Researcher: The target is human StAR-related lipid transfer protein 4, and its partner is a 91-residue minibinder.

Target sequence: MEGLSDVASFATKLKNTLIQYHSIEEDKWRVAKKTKDVTVWRKPSEEFNGYLYKAQGVIDDLVYSIIDHIRPGPCRLDWDSLMTSLDILENFEENCCVMRYTTAGQLWNIISPREFVDFSYTVGYKEGLLSCGISLDWDEKRPEFVRGYNHPCGWFCVPLKDNPNQSLLTGYIQTDLRGMIPQSAVDTAMASTLTNFYGDLRKAL

Starting binder: SSALSHDEDEEAVFQIFVQVLQELHREGIIGEVTPEHIEAFRRHIYQPKEYQRLTAELFTPEQLEIVRERTISRFDAYVERAEAEERRRQQ

Predicted structure:
Amino acid sequence: MEGLSDVASFATKLKNTLIQYHSIEEDKWRVAKKTKDVTVWRKPSEEFNGYLYKAQGVIDDLVYSIIDHIRPGPCRLDWDSLMTSLDILENFEENCCVMRYTTAGQLWNIISPREFVDFSYTVGYKEGLLSCGISLDWDEKRPEFVRGYNHPCGWFCVPLKDNPNQSLLTGYIQTDLRGMIPQSAVDTAMASTLTNFYGDLRKAL
Amino acid sequence: SSALSHDEDEEAVFQIFVQVLQELHREGIIGEVTPEHIEAFRRHIYQPKEYQRLTAELFTPEQLEIVRERTISRFDAYVERAEAEERRRQQ
Repeated sequence: MEGLSDVASFATKLKNTLIQYHSIEEDKWRVAKKTKDVTVWRKPSEEFNGYLYKAQGVIDDLVYSIIDHIRPGPCRLDWDSLMTSLDILENFEENCCVMRYTTAGQLWNIISPREFVDFSYTVGYKEGLLSCGISLDWDEKRPEFVRGYNHPCGWFCVPLKDNPNQSLLTGYIQTDLRGMIPQSAVDTAMASTLTNFYGDLRKAL
Repeated sequence: SSALSHDEDEEAVFQIFVQVLQELHREGIIGEVTPEHIEAFRRHIYQPKEYQRLTAELFTPEQLEIVRERTISRFDAYVERAEAEERRRQQ
């Protein structure tokens, strides 16, 4: 990913893909998990042999605060119970960066620790913000991790009209964890990770 | 997806994990895992960093890989049996 115009074009394509996901009709989604505070749906992914997950829930905070906790930054490790390290590899001036992060084992270590190298872009969306990402083909790998791949993903956060101190947080996640993992374990881990993300985030705000 | 619900999958994985720990202890591959550790493992499905910390206290990386591989093998067999039973019910 080189040159400023290349970055801007790449970021715009990523944003438009997320907006497309945010426009998918409700009847295309199937509920994967529902808690008191979060609903998780899924549908087959068009990017890989797996699922695109959608999660949604209300957070008792302002959009700016919520997205500042989610976007790449040092506080992410303070609250995210899954993320074990985060390095910013490159910064670009348009709220874009390349980050490398790692995750702990999941589902009693059936899913071993993973690493990801993602492009990240944060941008305005309606009265709120969108923080989106996608993995890059990055040659440097570390042997203690399985390199995963995030297909286009992101978090939309908009204020609630009737409750200005609350925001609606909607995520779209499609992660290829790679490696030899039973499919039902992948599905269980993705749903649990998304509900736990909201719990972790709420505790941090 | 599988013939199993998400709640059944989580419980099945956990029960298989505990059985594997017991087997490996009997085989002399790992040390004893106390009831308190078992309960902490159950609670930490939503706290993967705490799970990772606890397992690092109890297992070497090599031992943990053995636990993982056997758990996956046992879970694959469990899923196959559940899918076969579902096919019989539909006949």

Where do they meet?

Modeller: The site centres on a target loop carrying Leu107, Trp108, Asn109 and Ile110. The binder also reaches the target's Asp80 to Thr84 stretch, its Pro182, and the helix running through Thr188, Ser192 and Asn196. All the structures and binding outcomes here are computed predictions, with nothing measured.

Researcher: Call the best design so far the template. In the first round, does K49I make predicted binding drop?

Modeller: Yes, it drops. Binder Lys49, in helix 3, hydrogen-bonds to the backbone of target Leu77, Asp80 and Met83. An isoleucine side chain cannot donate those bonds, which may explain the loss, although the variant has no reliable pose to inspect. Lys49 stays.

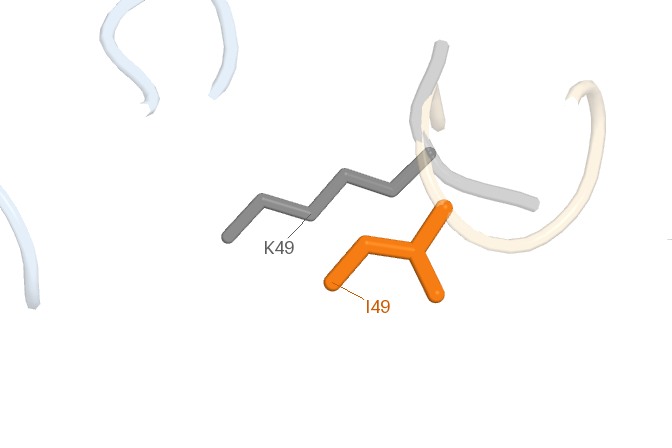
K49I, with the old binder laid onto the new pose, the old side chain gray and the new one orange; target residues, blue in close-ups, are too distant to appear. The close-ups each come from a single predicted structure, whose polar contacts are dashed; a bond that most other predictions lack is treated as absent in the text.

Researcher: How does Y46D stack up against the template?

Modeller: Ahead of it in predicted binding. The binder's loop tyrosine hydrogen-bonds to target Lys33 and rests against Ser192 and Asn196, while aspartate touches only Asn196. The contacts don't explain the gain, but Y46D joins the template.

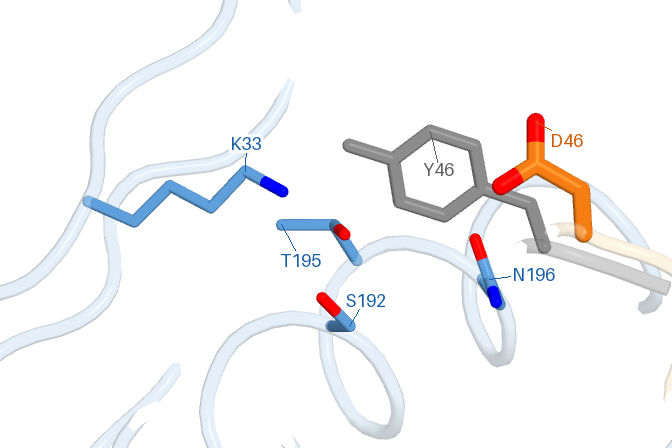
Y46D with target Lys33, Ser192, Thr195 and Asn196.

Researcher: Does the variant with H6F and F14L retain less affinity?

Modeller: Yes, it probably retains less, by the prediction. In binder helix 1, His6 has no consistent contact in this template, whereas phenylalanine lies against target Ala32, Lys33, Asp187, Thr188 and Ala191. Leucine at binder position 14 still meets target Trp108. A nonpolar ring may sit poorly beside charged residues, but neither substitution is tested alone. Both are left out.

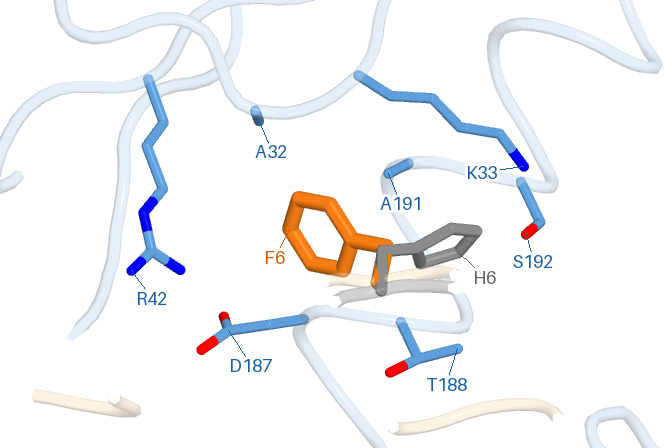
H6F among target residues including Ala32, Lys33, Asp187, Thr188 and Ala191.

Researcher: Does E10I give the target a stronger partner?

Modeller: No, an equivalent one is predicted. Binder Glu10, in helix 1, touches target Thr188 and hydrogen-bonds to Ser192. Isoleucine leans on target Trp108 instead, so a hydrophobic contact may offset the lost polar one. The template stands.

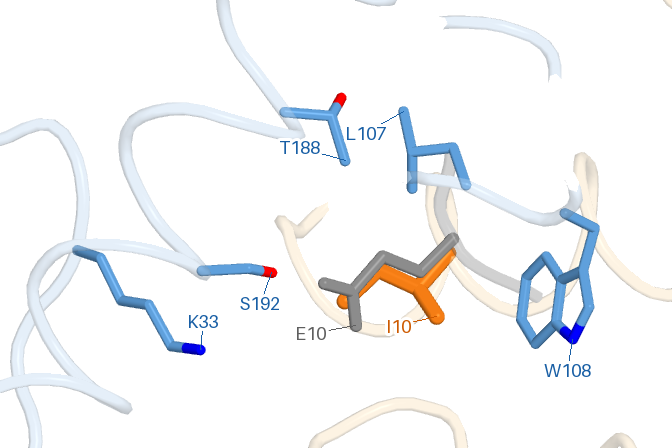
E10I with target Lys33, Leu107, Trp108, Thr188 and Ser192.

Researcher: Judge P48S together with Q52W: does binding drop?

Modeller: Yes, predicted binding probably drops. In binder helix 3, Pro48 sits against target Ser81 and Leu82, and serine gives that up. Binder Gln52 touches target Ala104 and hydrogen-bonds to the Gly105 backbone, while tryptophan meets Gly105, Asn109 and Pro113 without that bond. The binder also shifts on the target. Losing the rigid proline or adding bulk could be responsible, and neither substitution is kept.

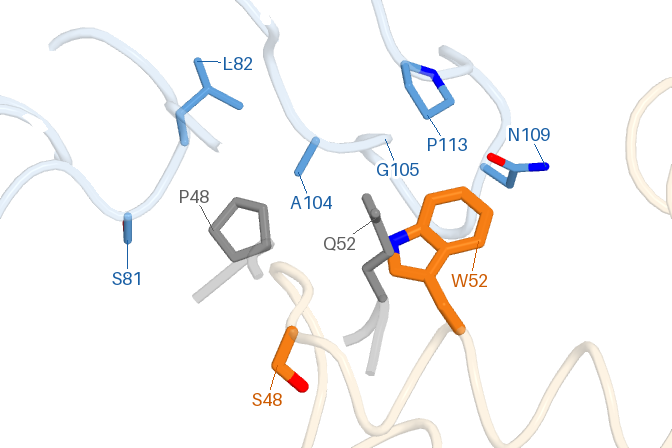
P48S and Q52W with target Ser81, Leu82, Ala104, Gly105, Asn109 and Pro113.

Researcher: How does E10V compare with the template?

Modeller: Roughly level in modelled binding. Like isoleucine, valine trades target Thr188 and Ser192 for Trp108. Binder Asp7 gains a salt bridge to target Lys33, while binder Phe41 loses its backbone hydrogen bond to target Trp108. The exchanges seem to balance, and Glu10 remains.

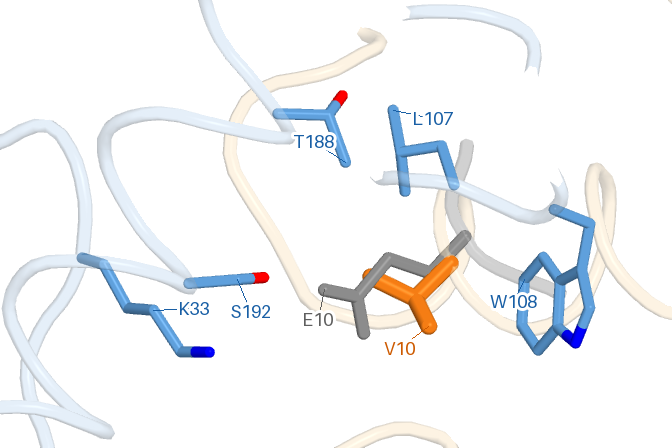
E10V with target Lys33, Leu107, Trp108, Thr188 and Ser192.

Researcher: Does S5N retain less affinity?

Modeller: No, it is expected to retain about the same. Neither serine nor asparagine in this binder loop keeps hold of the target, which probably makes the position tolerant. The template keeps serine.

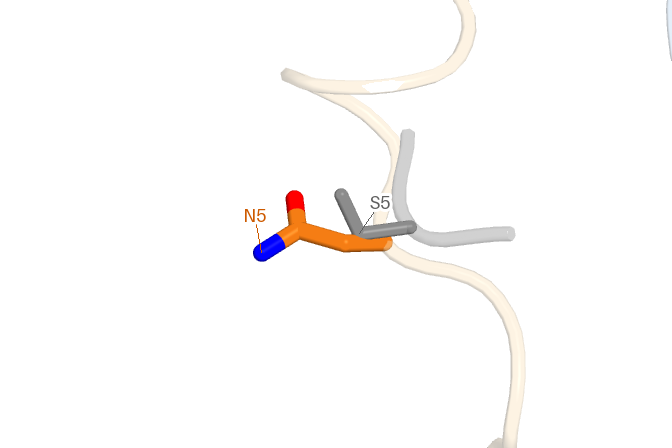
S5N, with no target residue near enough to be drawn.

Researcher: Does E10N combined with F14L make a stronger partner?

Modeller: No, an equivalent one, as computed. Binder Asn10 gives up target Thr188 and Ser192 and only grazes Trp108, while binder Leu14 maintains its contact with that tryptophan. Leucine is tolerated here, which hints that H6F was the trouble in the earlier pair, without proving it. The template is unchanged.

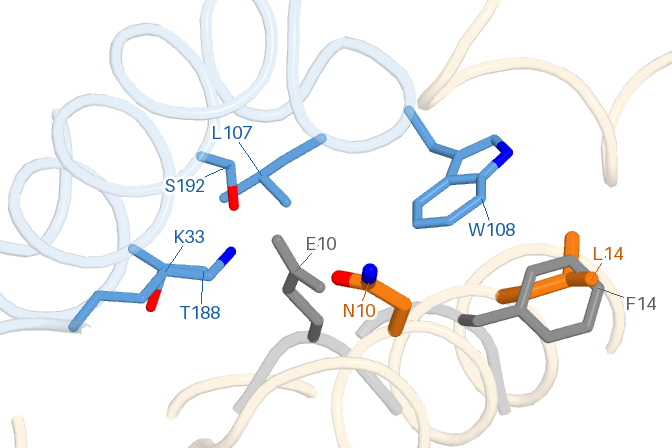
E10N and F14L with target Lys33, Leu107, Trp108, Thr188 and Ser192.

Researcher: Take Y51I with I72L for this round: does binding drop?

Modeller: No, predicted binding climbs sharply. Binder Tyr51, in helix 3, touches target Trp108 and Asn109 and hydrogen-bonds to the Trp108 backbone. Isoleucine keeps only the packing against Trp108. In binder helix 4, Leu72 preserves the contacts with target Ile110 and Pro182 and adds Ile181.

Elsewhere, binder Phe17 gains target Ile110, and binder Phe41 settles against target Trp108, though some other contacts go. A closer hydrophobic fit is a plausible reason, but the credit belongs to the pair. Both enter the template.

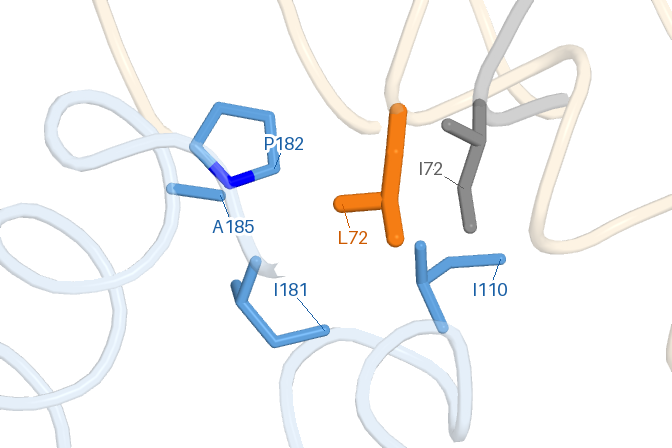
I72L with target Ile110, Ile181, Pro182 and Ala185.

Researcher: How does D9R stack up against that template?

Modeller: Ahead of it on predicted affinity. Binder Asp9, in helix 1, simply touches target Thr188, whereas arginine hydrogen-bonds to it, perhaps helped by its longer reach and donor groups. Binder His6 also gains a bond to that threonine's backbone, and binder Glu10 exchanges a salt bridge with target Lys33 for contact with Trp108. D9R is carried forward.

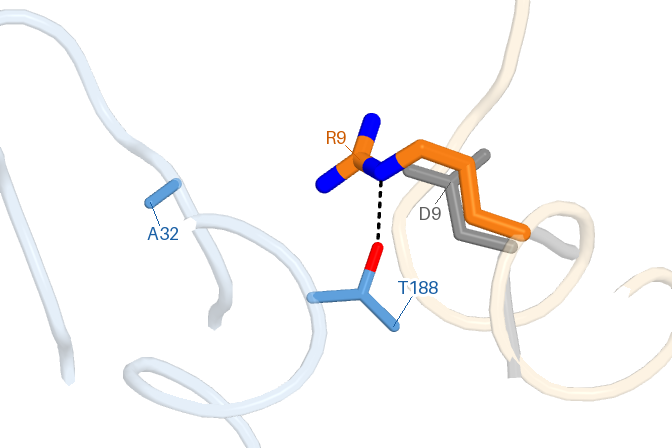
D9R with target Ala32 and Thr188.

Researcher: Does L72M retain less affinity?

Modeller: No, computed affinity is about the same. Methionine covers target Ile110, Ile181 and Pro182 just as leucine does, suggesting that this nonpolar patch accepts either chain. Binder Leu72 stays.

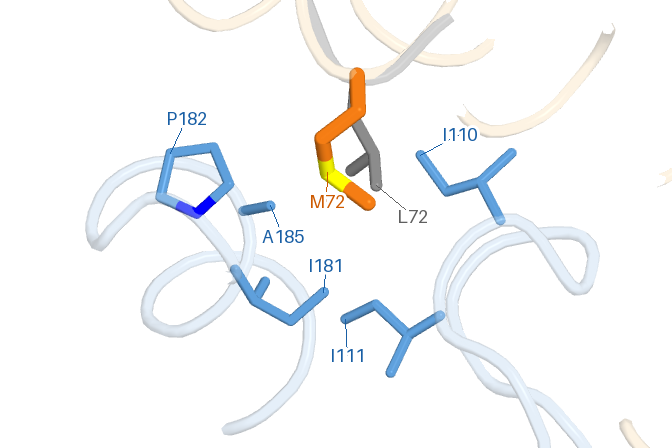
L72M with target Ile110, Ile111, Ile181, Pro182 and Ala185.

Researcher: Does T55Y give the target a stronger partner?

Modeller: No, a weaker one is predicted. Binder Thr55, in helix 3, hydrogen-bonds to target Asn109. Tyrosine bonds to the target's Trp108 backbone instead and presses against both residues, while binder Phe17 and Phe41 lose their packing against that tryptophan. The larger ring may disturb its neighbours' fit, so threonine remains.

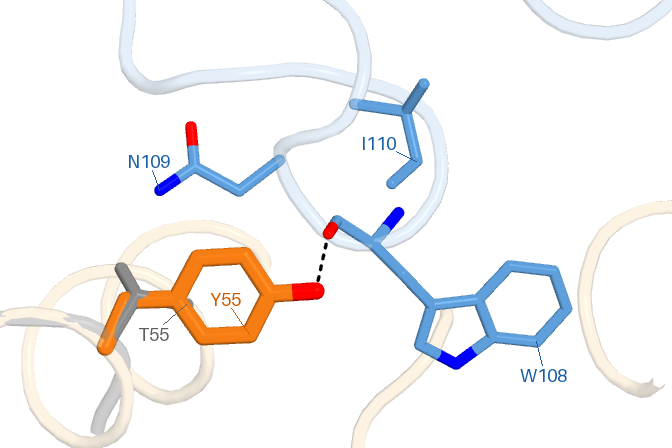
T55Y with target Trp108, Asn109 and Ile110.

Researcher: Judge L72W: does binding drop?

Modeller: No, it holds steady in the prediction. Tryptophan keeps target Ile181 and Pro182 and swaps Ile110 for Met180. There appears to be room for a large hydrophobic group, without any benefit, and the template keeps leucine.

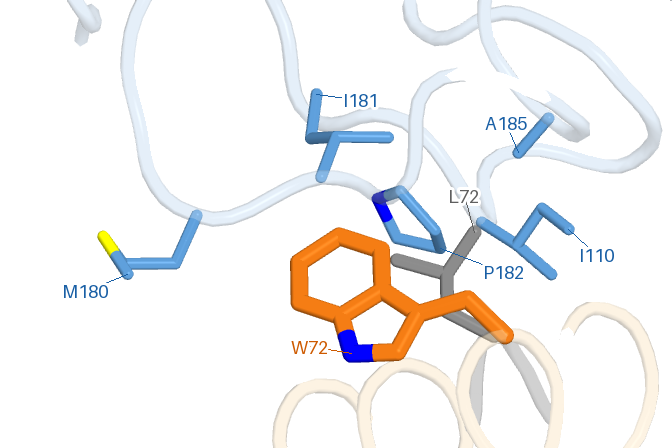
L72W with target Ile110, Met180, Ile181, Pro182 and Ala185.

Researcher: How does F14V with R68Y compare?

Modeller: Far behind the template in predicted binding. Binder Phe14 rests on target Trp108. Binder Arg68, in helix 4, hydrogen-bonds to the side chain and backbone of target Asn109 and lies along Ile110 and Ser112. The variant cannot be placed with confidence, so its contacts are unknown. Valine may be too short, or tyrosine unable to replace arginine's bonds, and this round cannot separate the two. Neither is kept.

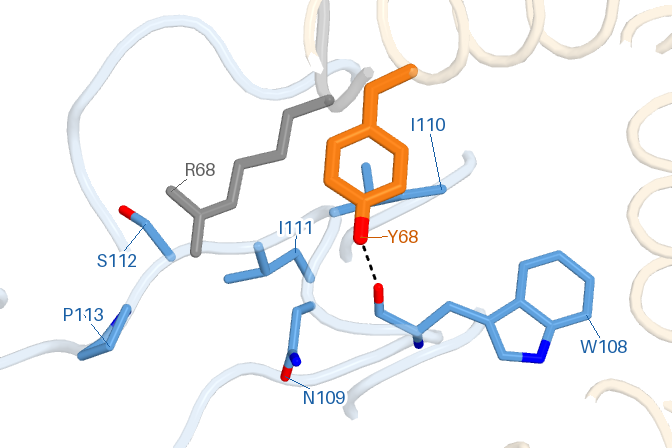
R68Y with the target loop from Trp108 to Pro113.

Researcher: Which design ranks highest overall?

Modeller: The one carrying D9R, Y46D, Y51I and I72L. It is predicted to bind far better than the start, with a confidently modelled interface.

Its sequence: SSALSHDEREEAVFQIFVQVLQELHREGIIGEVTPEHIEAFRRHIDQPKEIQRLTAELFTPEQLEIVRERTLSRFDAYVERAEAEERRRQQ

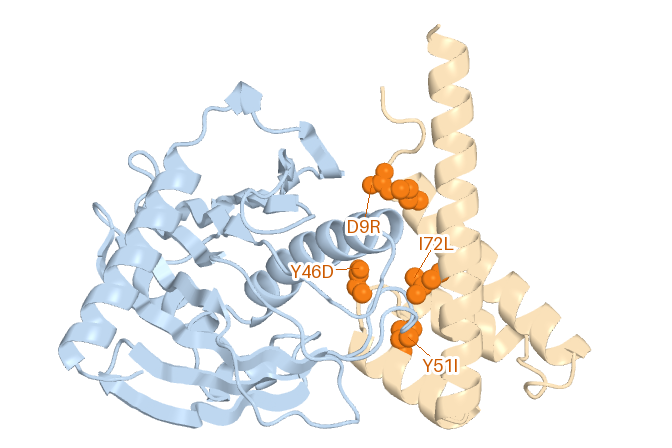
The whole final complex, with the target pale blue, the binder pale orange and side chains that differ from the start as orange spheres.

Researcher: So what does this target want from a binder?

Modeller: The predictions favor hydrophobic cover for target Trp108 and Ile110, supplied by binder Val13, Phe14, Phe17, Phe41, Ile45, Ile51 and Leu72. The last two are favored as a pair, and methionine or tryptophan serves about equally at 72.

Around that core, they favor hydrogen-bond donors on the binder: Lys49 for the target backbone at Asp80 and Met83, Arg9 for target Thr188, and Thr55 for target Asn109. Binder Arg68 also holds that asparagine, though its importance is inferred from a paired substitution. Aspartate outranks tyrosine at binder position 46, while positions 5 and 10 tolerate the replacements tried.

They argue against isoleucine at 49, tyrosine at 55 and especially F14V with R68Y, and probably against P48S with Q52W and H6F with F14L. A bulkier side chain that touches more of the target does not necessarily improve predicted binding.